# Reading a Thioredoxin-Fold Surface with an Antibody Fv

The antibody covers a mixed surface on a thioredoxin family protein from Nitrospirota. One helix offers acidic Glu13 and Asp16, greasy Leu14 and Val17, then Asn20 and basic Arg24. Around it lie loops containing His10, Gln11 and Cys12, Ser50 to Val52, and Gly65 to Thr68. Proteins of this family often use paired cysteines for redox chemistry.

The structures and binding effects described here are plausible, but all are computed, not measured.

HC is the heavy chain and LC the light chain. Residues are numbered sequentially along each chain, not by an antibody scheme. Each candidate is compared with the parent, the best design so far.

Target: MIQVTILSRHQCELCDVVLNMARRLQATTPFGLNHVNIDADAQLLARYGSRVPVLLIDQVEIGSGAITEADLRRAIKRARWRKPISRILSRLRATLRRGRPFL

Starting antibody, the first parent: VH: QVQLVESGGGSVQPGRSLRLSCEASGFTVRDSLMHWVRQPPGKGLEWVSSIYKDDGNIAYADSVKGRFTISRDNARNSLYLQMNSLRLEDTAFYYCAKANVGGSSGSPWREYWGQGTLVTVSS VL: QSVLTQPPSASGTPGQRVTISCSGSSSNIGDAQIYWYQQLPGTAPKLLIYRDNERASGVPDRFSGSRSGTSASLAISGLRSEDEADYYCAATGNSETFGRVFGTGTKVTVL

The two are predicted to dock like this:
Amino acid sequence: MIQVTILSRHQCELCDVVLNMARRLQATTPFGLNHVNIDADAQLLARYGSRVPVLLIDQVEIGSGAITEADLRRAIKRARWRKPISRILSRLRATLRRGRPFL
Amino acid sequence: QVQLVESGGGSVQPGRSLRLSCEASGFTVRDSLMHWVRQPPGKGLEWVSSIYKDDGNIAYADSVKGRFTISRDNARNSLYLQMNSLRLEDTAFYYCAKANVGGSSGSPWREYWGQGTLVTVSS
Amino acid sequence: QSVLTQPPSASGTPGQRVTISCSGSSSNIGDAQIYWYQQLPGTAPKLLIYRDNERASGVPDRFSGSRSGTSASLAISGLRSEDEADYYCAATGNSETFGRVFGTGTKVTVL
Repeated sequence: MIQVTILSRHQCELCDVVLNMARRLQATTPFGLNHVNIDADAQLLARYGSRVPVLLIDQVEIGSGAITEADLRRAIKRARWRKPISRILSRLRATLRRGRPFL
Repeated sequence: QVQLVESGGGSVQPGRSLRLSCEASGFTVRDSLMHWVRQPPGKGLEWVSSIYKDDGNIAYADSVKGRFTISRDNARNSLYLQMNSLRLEDTAFYYCAKANVGGSSGSPWREYWGQGTLVTVSS
Repeated sequence: QSVLTQPPSASGTPGQRVTISCSGSSSNIGDAQIYWYQQLPGTAPKLLIYRDNERASGVPDRFSGSRSGTSASLAISGLRSEDEADYYCAATGNSETFGRVFGTGTKVTVL
């Protein structure tokens, strides 16, 4: 099952908007939804803190900011049709590029 | 100190144009979620437009699409609303507002609003 | 263009509790979070409540928000003359945009 992750902070009205939109879409479109508040994580704050909300799909950053329902639908559709080779290549790139925030 | 100061309001005839300005201090407009909200005299609040960070994150109310354009000037730290083809129903106080985005849990939750600038459309 | 429904007015005497309803539908409120604003005469709106029931910084605890389904409520306990104002609910995230949907507004009169 595709995993959608929304990185957020406490002081973030737009994070609420995007999270609520994702919850509504989940009622009609199958995907896992993970809400991650990054305020307690210094590394995530340094990377994402000024760009919340951040949208990840299967731990790959897809977008940030004012993410619309249409944006999320397109991203989920693309993730469902991704071939196993592209996930293998993303894993190899992450392994070869030590220090990337996501693996 | 966060401040928002609107200007550019006035009286115009229908079909004319005005440009509203909102000068910000104490924060960076480029990094913020900004709104224009209007209020006809003696009536309720109506959202008009929003912009967040880059120009791809712009939204308009249906009542103003195609006539109004939100923009910003990062060098002047200012937000703008270009209002074209003005109609009688556009008569209102226009506020700019800063939403609360990207702050830590230690920061107070606040919104900041300017004082408003009056636009009167009358023939 | 969607709007949230509020009673046009509410009143009370000093010390009373006044409640203001805010009604929407699954298509405009849905699971969107509700904000409440106070607008004193001749001033800009001031945020009172965010996220259905959280008080904004500096807001006295006699203001409280609640939510049930597509209905929300603002309560003002211990009503004071300075509470005479217009009150608006707003929903964020209830559309495919990041705009706001405001309520019709309620004028609170202190008798």

## 1. HC S105P

HC Ser105 sits in CDR-H3, near the target's His10. What happens when this small polar residue becomes proline?

Prediction: binding is unchanged, so the parent stays. Ser105 packs against target His10, whereas Pro105 packs against target Asp39. One modest contact replaces another, which probably explains the even result.

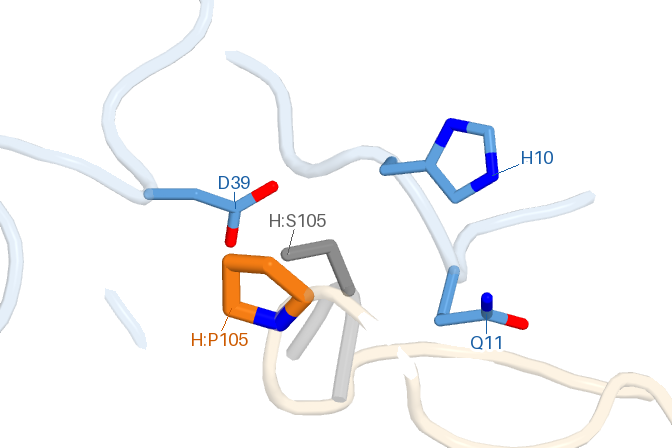
HC S105P, with the old side chain in gray, the new one in orange, and target His10, Gln11 and Asp39 in blue. The close-ups each come from a single predicted structure, whose polar contacts are dashed; the discussion ignores those that don't recur across predictions.

## 2. HC N100P, HC V101S and LC A56P

Two replacements fall in CDR-H3 and one in CDR-L2. What do they do together?

Prediction: the trio is tolerated, scoring level with the parent, which is kept. Asn100 hydrogen-bonds to target Gln11; Pro100 loses that bond but still packs on Gln11 and keeps a backbone pairing with Glu13. Ser101 gains a backbone pairing with Gln11, where Val101 made only slight contacts. LC position 56 has no steady target contact either way. Gains and losses may offset each other, but the separate effects are unknown.

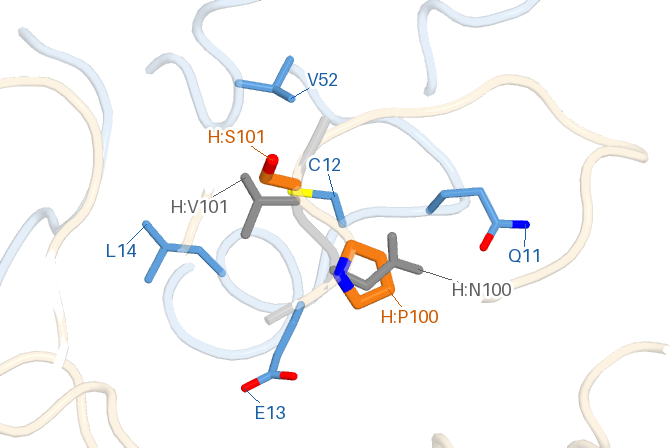
HC N100P and V101S beside target Gln11, Cys12, Glu13, Leu14 and Val52.

## 3. HC Y52F

HC Tyr52, in CDR-H2, lies over target Leu14 and Gly65. Does its hydroxyl matter?

Prediction: removing it is harmless; binding is unchanged and the parent remains. Tyr52 packs on Leu14 and Gly65 and its side chain hydrogen-bonds to the backbone of target Val52. Phe52 gives up the bond and keeps the packing, which suggests that the aromatic ring matters more here than the hydroxyl.

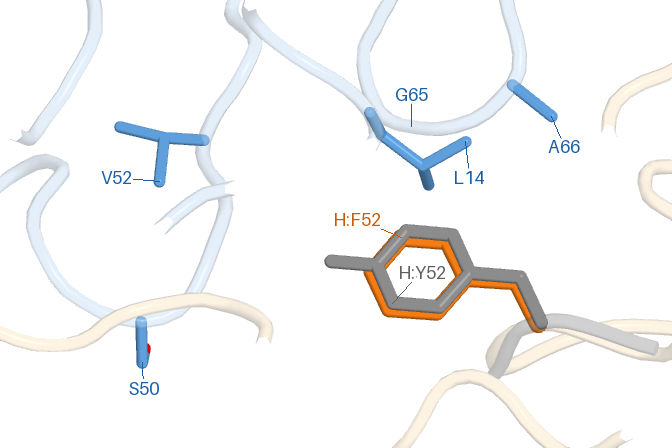
HC Y52F beside target Leu14, Ser50, Val52, Gly65 and Ala66.

## 4. LC R51W

LC Arg51, in CDR-L2, faces target His10 and Asp16. Can a large aromatic side chain take its place?

Prediction: the replacement is severely damaging, and the parent is retained. Arg51 forms a salt bridge with Asp16 and hydrogen bonds with His10. With Trp51, the model no longer settles on a reliable binding arrangement, so no new contacts can be read. Tryptophan carries no positive charge to answer Asp16, a likely part of the problem.

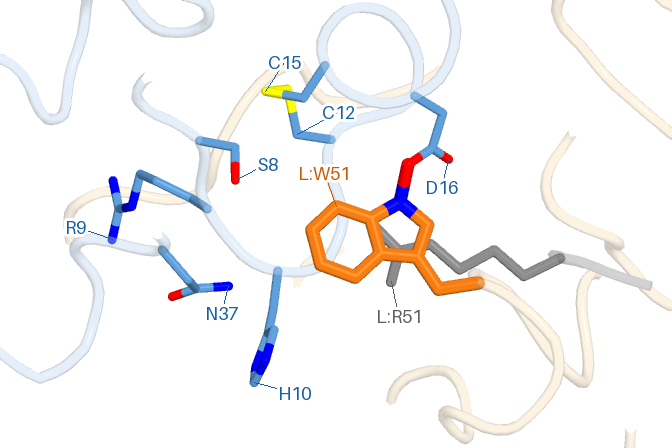
LC R51W beside target residues including Arg9, His10, Cys12 and Asp16.

## 5. HC K53R

HC Lys53, in CDR-H2, reaches the loop around target Ser50. What does arginine do instead?

Prediction: binding is improved, and K53R joins the parent. Lys53 hydrogen-bonds to the backbone of Ser50. Arg53 keeps that bond, adds one to Ser50 itself, and packs on Ser50 and Arg51. Arginine keeps the positive charge while offering a larger polar group, which plausibly accounts for the gain.

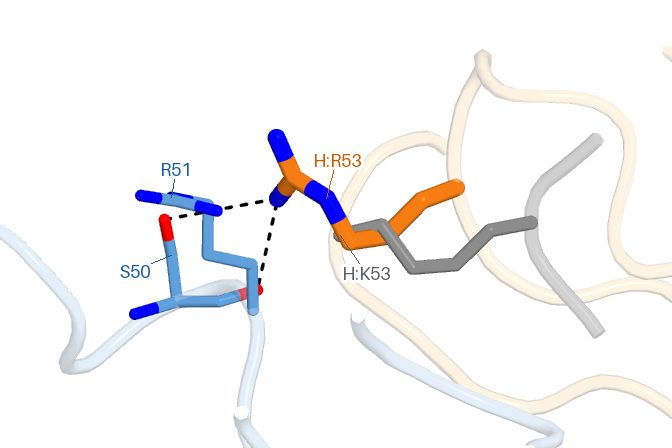
HC K53R beside target Ser50 and Arg51.

## 6. LC Y35F

LC Tyr35, in CDR-L1, sits near the acidic pair Glu13 and Asp16. Is its hydroxyl as dispensable as the one at HC position 52?

Prediction: no; the candidate scores below the parent, which is unchanged. Tyr35 makes only light contact with Glu13 and Asp16, while Phe35 packs on Glu13. Yet hydrogen bonds disappear elsewhere, from HC Gly102 and Gly103 and from LC Arg51. Losing a polar group beside two acids may contribute.

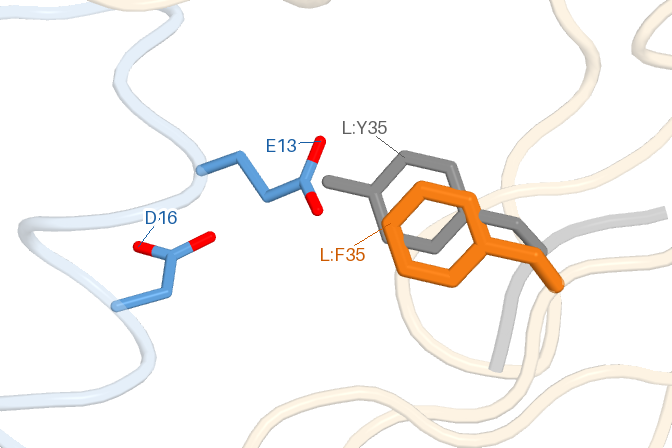
LC Y35F beside target Glu13 and Asp16.

## 7. HC S105Q, LC D31N and LC F98Y

These replacements touch CDR-H3, CDR-L1 and CDR-L3. How does the combination fare?

Prediction: binding is diminished, and the parent stands. Gln105 keeps the packing on target His10 and adds Asp39. Asp31 has a salt bridge with target Arg24 and a backbone hydrogen bond to Asn20; Asn31 keeps only light contacts. Tyr98 still packs on Leu14 and Ala66 but loses Ile67 and Thr68. Losing the negative charge opposite Arg24 is one plausible cause, though the group cannot isolate it.

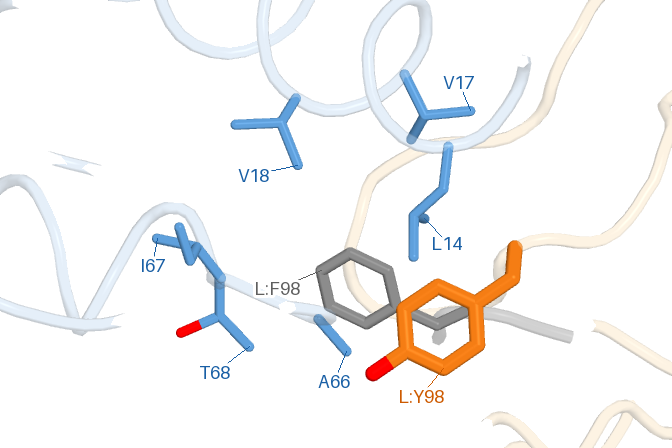
LC F98Y beside target Leu14, Val17, Val18, Ala66, Ile67 and Thr68.

## 8. HC Y52V

HC position 52 returns, now with a small aliphatic side chain. Is any greasy residue good enough?

Prediction: valine is harmful, and the parent is kept. Tyr52 packs on target Leu14 and Gly65 and hydrogen-bonds to the backbone of Ser50 and Val52; Val52 of the antibody keeps only the Leu14 packing. Since phenylalanine is tolerated here, the lost aromatic bulk is the likelier reason.

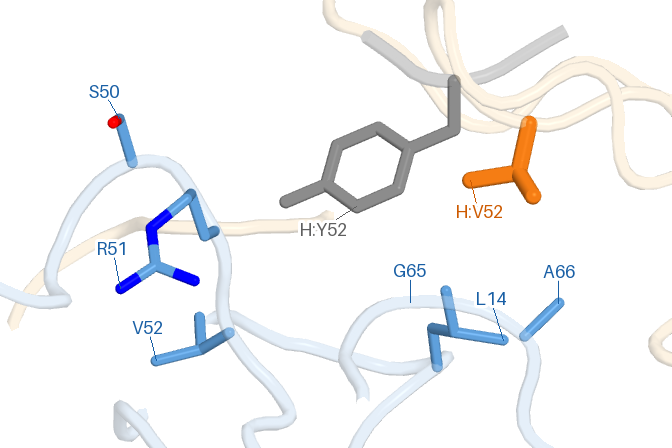
HC Y52V beside target Leu14, Ser50, Arg51, Val52, Gly65 and Ala66.

## 9. HC G56L, HC S104P and LC E96G

The three sites lie in CDR-H2, CDR-H3 and CDR-L3. What is their joint effect?

Prediction: the set is advantageous, and all three replacements enter the parent. The contacts do not readily show why. HC position 56 has no steady target contact before or after. Ser104 loses a backbone hydrogen bond to target Gln11 and packing on Asp39, leaving Pro104 with slight contacts. Glu96 has no steady contact in this parent, and Gly96 touches the target only lightly. In the starting design Glu96 lies near like-charged Glu69, so removing its charge might help, but no single replacement can be credited.

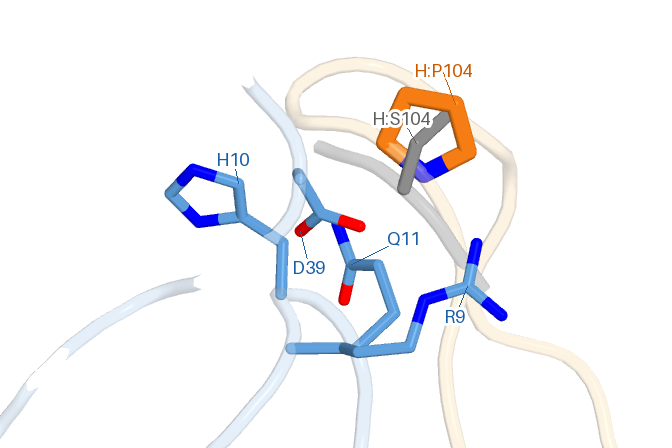
HC S104P beside target Arg9, His10, Gln11 and Asp39.

## 10. HC S107R

HC Ser107, in CDR-H3, meets target Gln11. Does a long, charged side chain disturb it?

Prediction: the replacement is tolerated without gain, so the parent remains. Both Ser107 and Arg107 form a hydrogen bond to Gln11 through their own backbone. That contact does not rely on the side chain's chemistry, which fits the flat result.

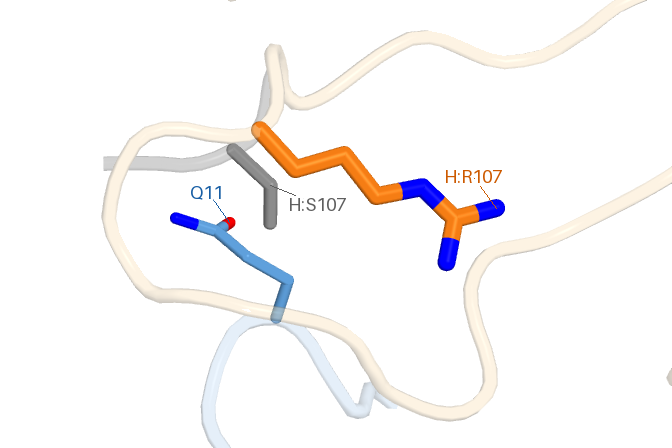
HC S107R beside target Gln11.

## 11. LC Y50D

LC Tyr50 is a framework residue at the edge of the interface, near target Gln11. What if it becomes a small acid?

Prediction: binding is drastically reduced, and the parent is retained. Tyr50 makes only slight contact with Gln11, and the model of Asp50 has no dependable placement on the target. So light a contact does not explain so large a drop.

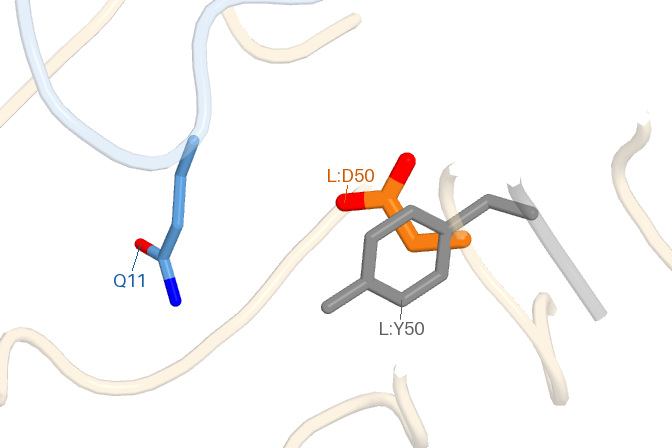
LC Y50D beside target Gln11.

## 12. LC Q33N

LC Gln33, in CDR-L1, lies against target Asp16. Does a shorter side chain with the same amide group serve as well?

Prediction: it serves better; the candidate scores above the parent, and Q33N is carried forward. Gln33 packs on Asp16, whereas Asn33 hydrogen-bonds to both Asp16 and Asn20. The shorter amide appears better sized for these polar neighbors.

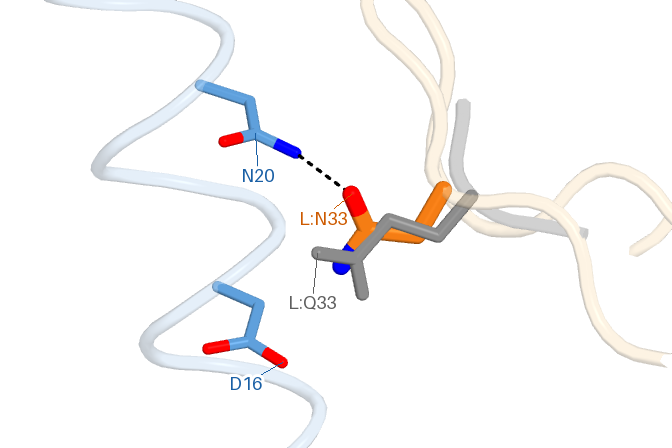
LC Q33N beside target Asp16 and Asn20.

## 13. LC D31S

LC Asp31, in CDR-L1, sits between target Asn20 and Arg24. Can an uncharged serine replace it?

Prediction: serine diminishes binding, and the parent stays. Asp31 has a salt bridge with Arg24 and a backbone hydrogen bond to Asn20. Ser31 still packs on both residues but has neither bond. The missing negative charge opposite Arg24 is a likely reason.

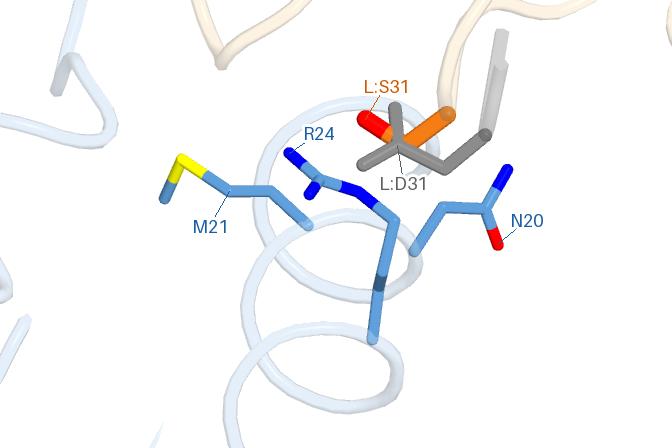
LC D31S beside target Asn20, Met21 and Arg24.

## 14. HC Y52F, LC Y35R and LC F98I

One CDR-H2 replacement joins two in the light chain, in CDR-L1 and CDR-L3. What results?

Prediction: the combination is strongly harmful, and the parent is unchanged. Phe52 keeps its packing on target Leu14 and Gly65, Arg35 gains a salt bridge with Glu13, and Ile98 still packs on Leu14 and Ala66. These contacts do not explain the large loss. Y52F is harmless alone in an earlier parent, so suspicion falls on the light-chain pair, without separating them.

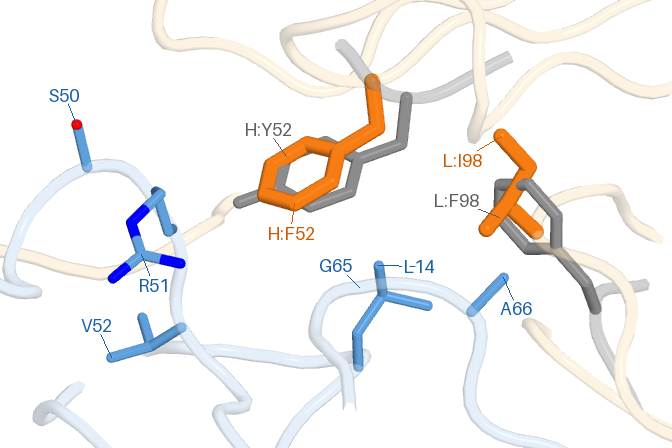
HC Y52F and LC F98I beside target residues including Leu14, Val52, Gly65 and Ala66.

## 15. HC Y52F, HC S107F and LC S95Y

The same CDR-H2 replacement now accompanies one in CDR-H3 and one in CDR-L3. Is this set any easier to accept?

Prediction: the set still scores below the parent, which is kept. Phe107 loses the backbone hydrogen bond to target Gln11. Ser95 hydrogen-bonds to Arg24 and pairs through its backbone with Glu69; Tyr95 only packs on Arg24. These lost polar contacts may matter more than new hydrogen bonds to Gln11 elsewhere, but the causes stay entangled.

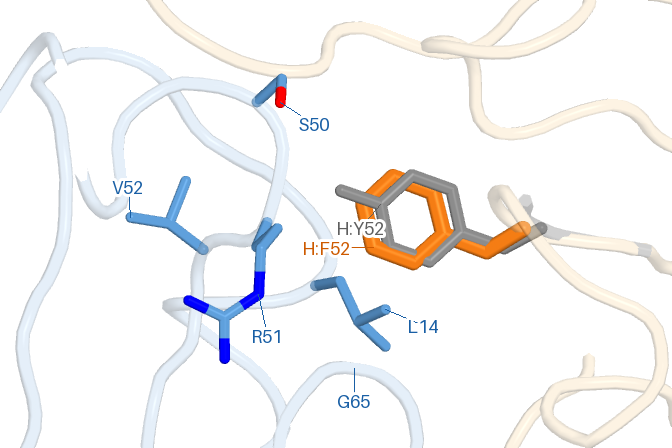
HC Y52F beside target Leu14, Ser50, Arg51, Val52 and Gly65.

## 16. HC S105P

The proline replacement in CDR-H3 is now made in a changed parent. Does the new background alter its effect?

Prediction: binding is again unchanged, and the parent keeps its serine. Ser105 packs on target His10; Pro105 packs on both His10 and Asp39. The extra contact brings no predicted gain, suggesting that this spot has little influence.

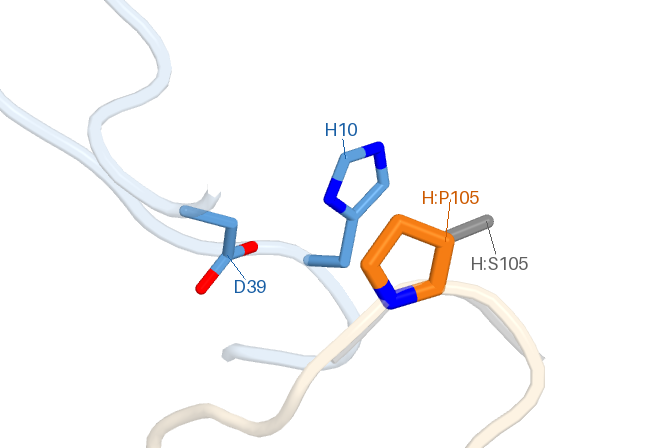
HC S105P beside target His10 and Asp39.

## The best design

The overall best is the parent from candidate 12, carrying HC K53R, G56L and S104P with LC Q33N and E96G. Its predicted binding is far above that of the starting antibody.

Best antibody: VH: QVQLVESGGGSVQPGRSLRLSCEASGFTVRDSLMHWVRQPPGKGLEWVSSIYRDDLNIAYADSVKGRFTISRDNARNSLYLQMNSLRLEDTAFYYCAKANVGGPSGSPWREYWGQGTLVTVSS VL: QSVLTQPPSASGTPGQRVTISCSGSSSNIGDANIYWYQQLPGTAPKLLIYRDNERASGVPDRFSGSRSGTSASLAISGLRSEDEADYYCAATGNSGTFGRVFGTGTKVTVL

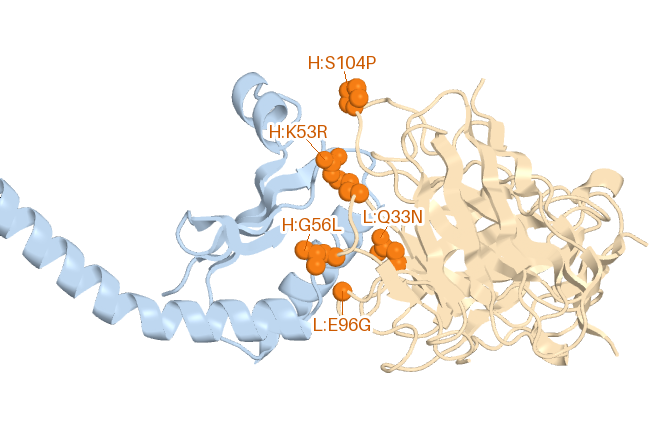
The whole final complex, with the target pale blue, the binder pale orange, and the side chains that differ from the start as orange spheres.

## What this target wants from a binder

The predictions favor matching each patch of the surface in kind. At HC 52, they favor an aromatic ring over Leu14 and Gly65: tyrosine and phenylalanine score alike, while valine falls short. At HC 53, arginine suits the Ser50 loop better than lysine.

The light chain answers the helix's charges. Asp31 is favored opposite Arg24; serine weakens predicted binding, and asparagine appears in a losing group. Arg51 suits Asp16, and tryptophan there is best avoided. At position 33, asparagine is favored over glutamine beside Asp16 and Asn20. Tyrosine is preferred at 35 over phenylalanine, and at 50 over aspartate, though contacts explain the latter poorly.

Other lessons are looser. HC 105 accepts serine or proline, and HC 107 accepts serine or arginine. Replacements at LC 95 and 98 appear only in losing groups, so keeping Ser95 and Phe98 is the cautious choice. HC Leu56, HC Pro104 and LC Gly96 are favored as a set, with their individual shares unknown.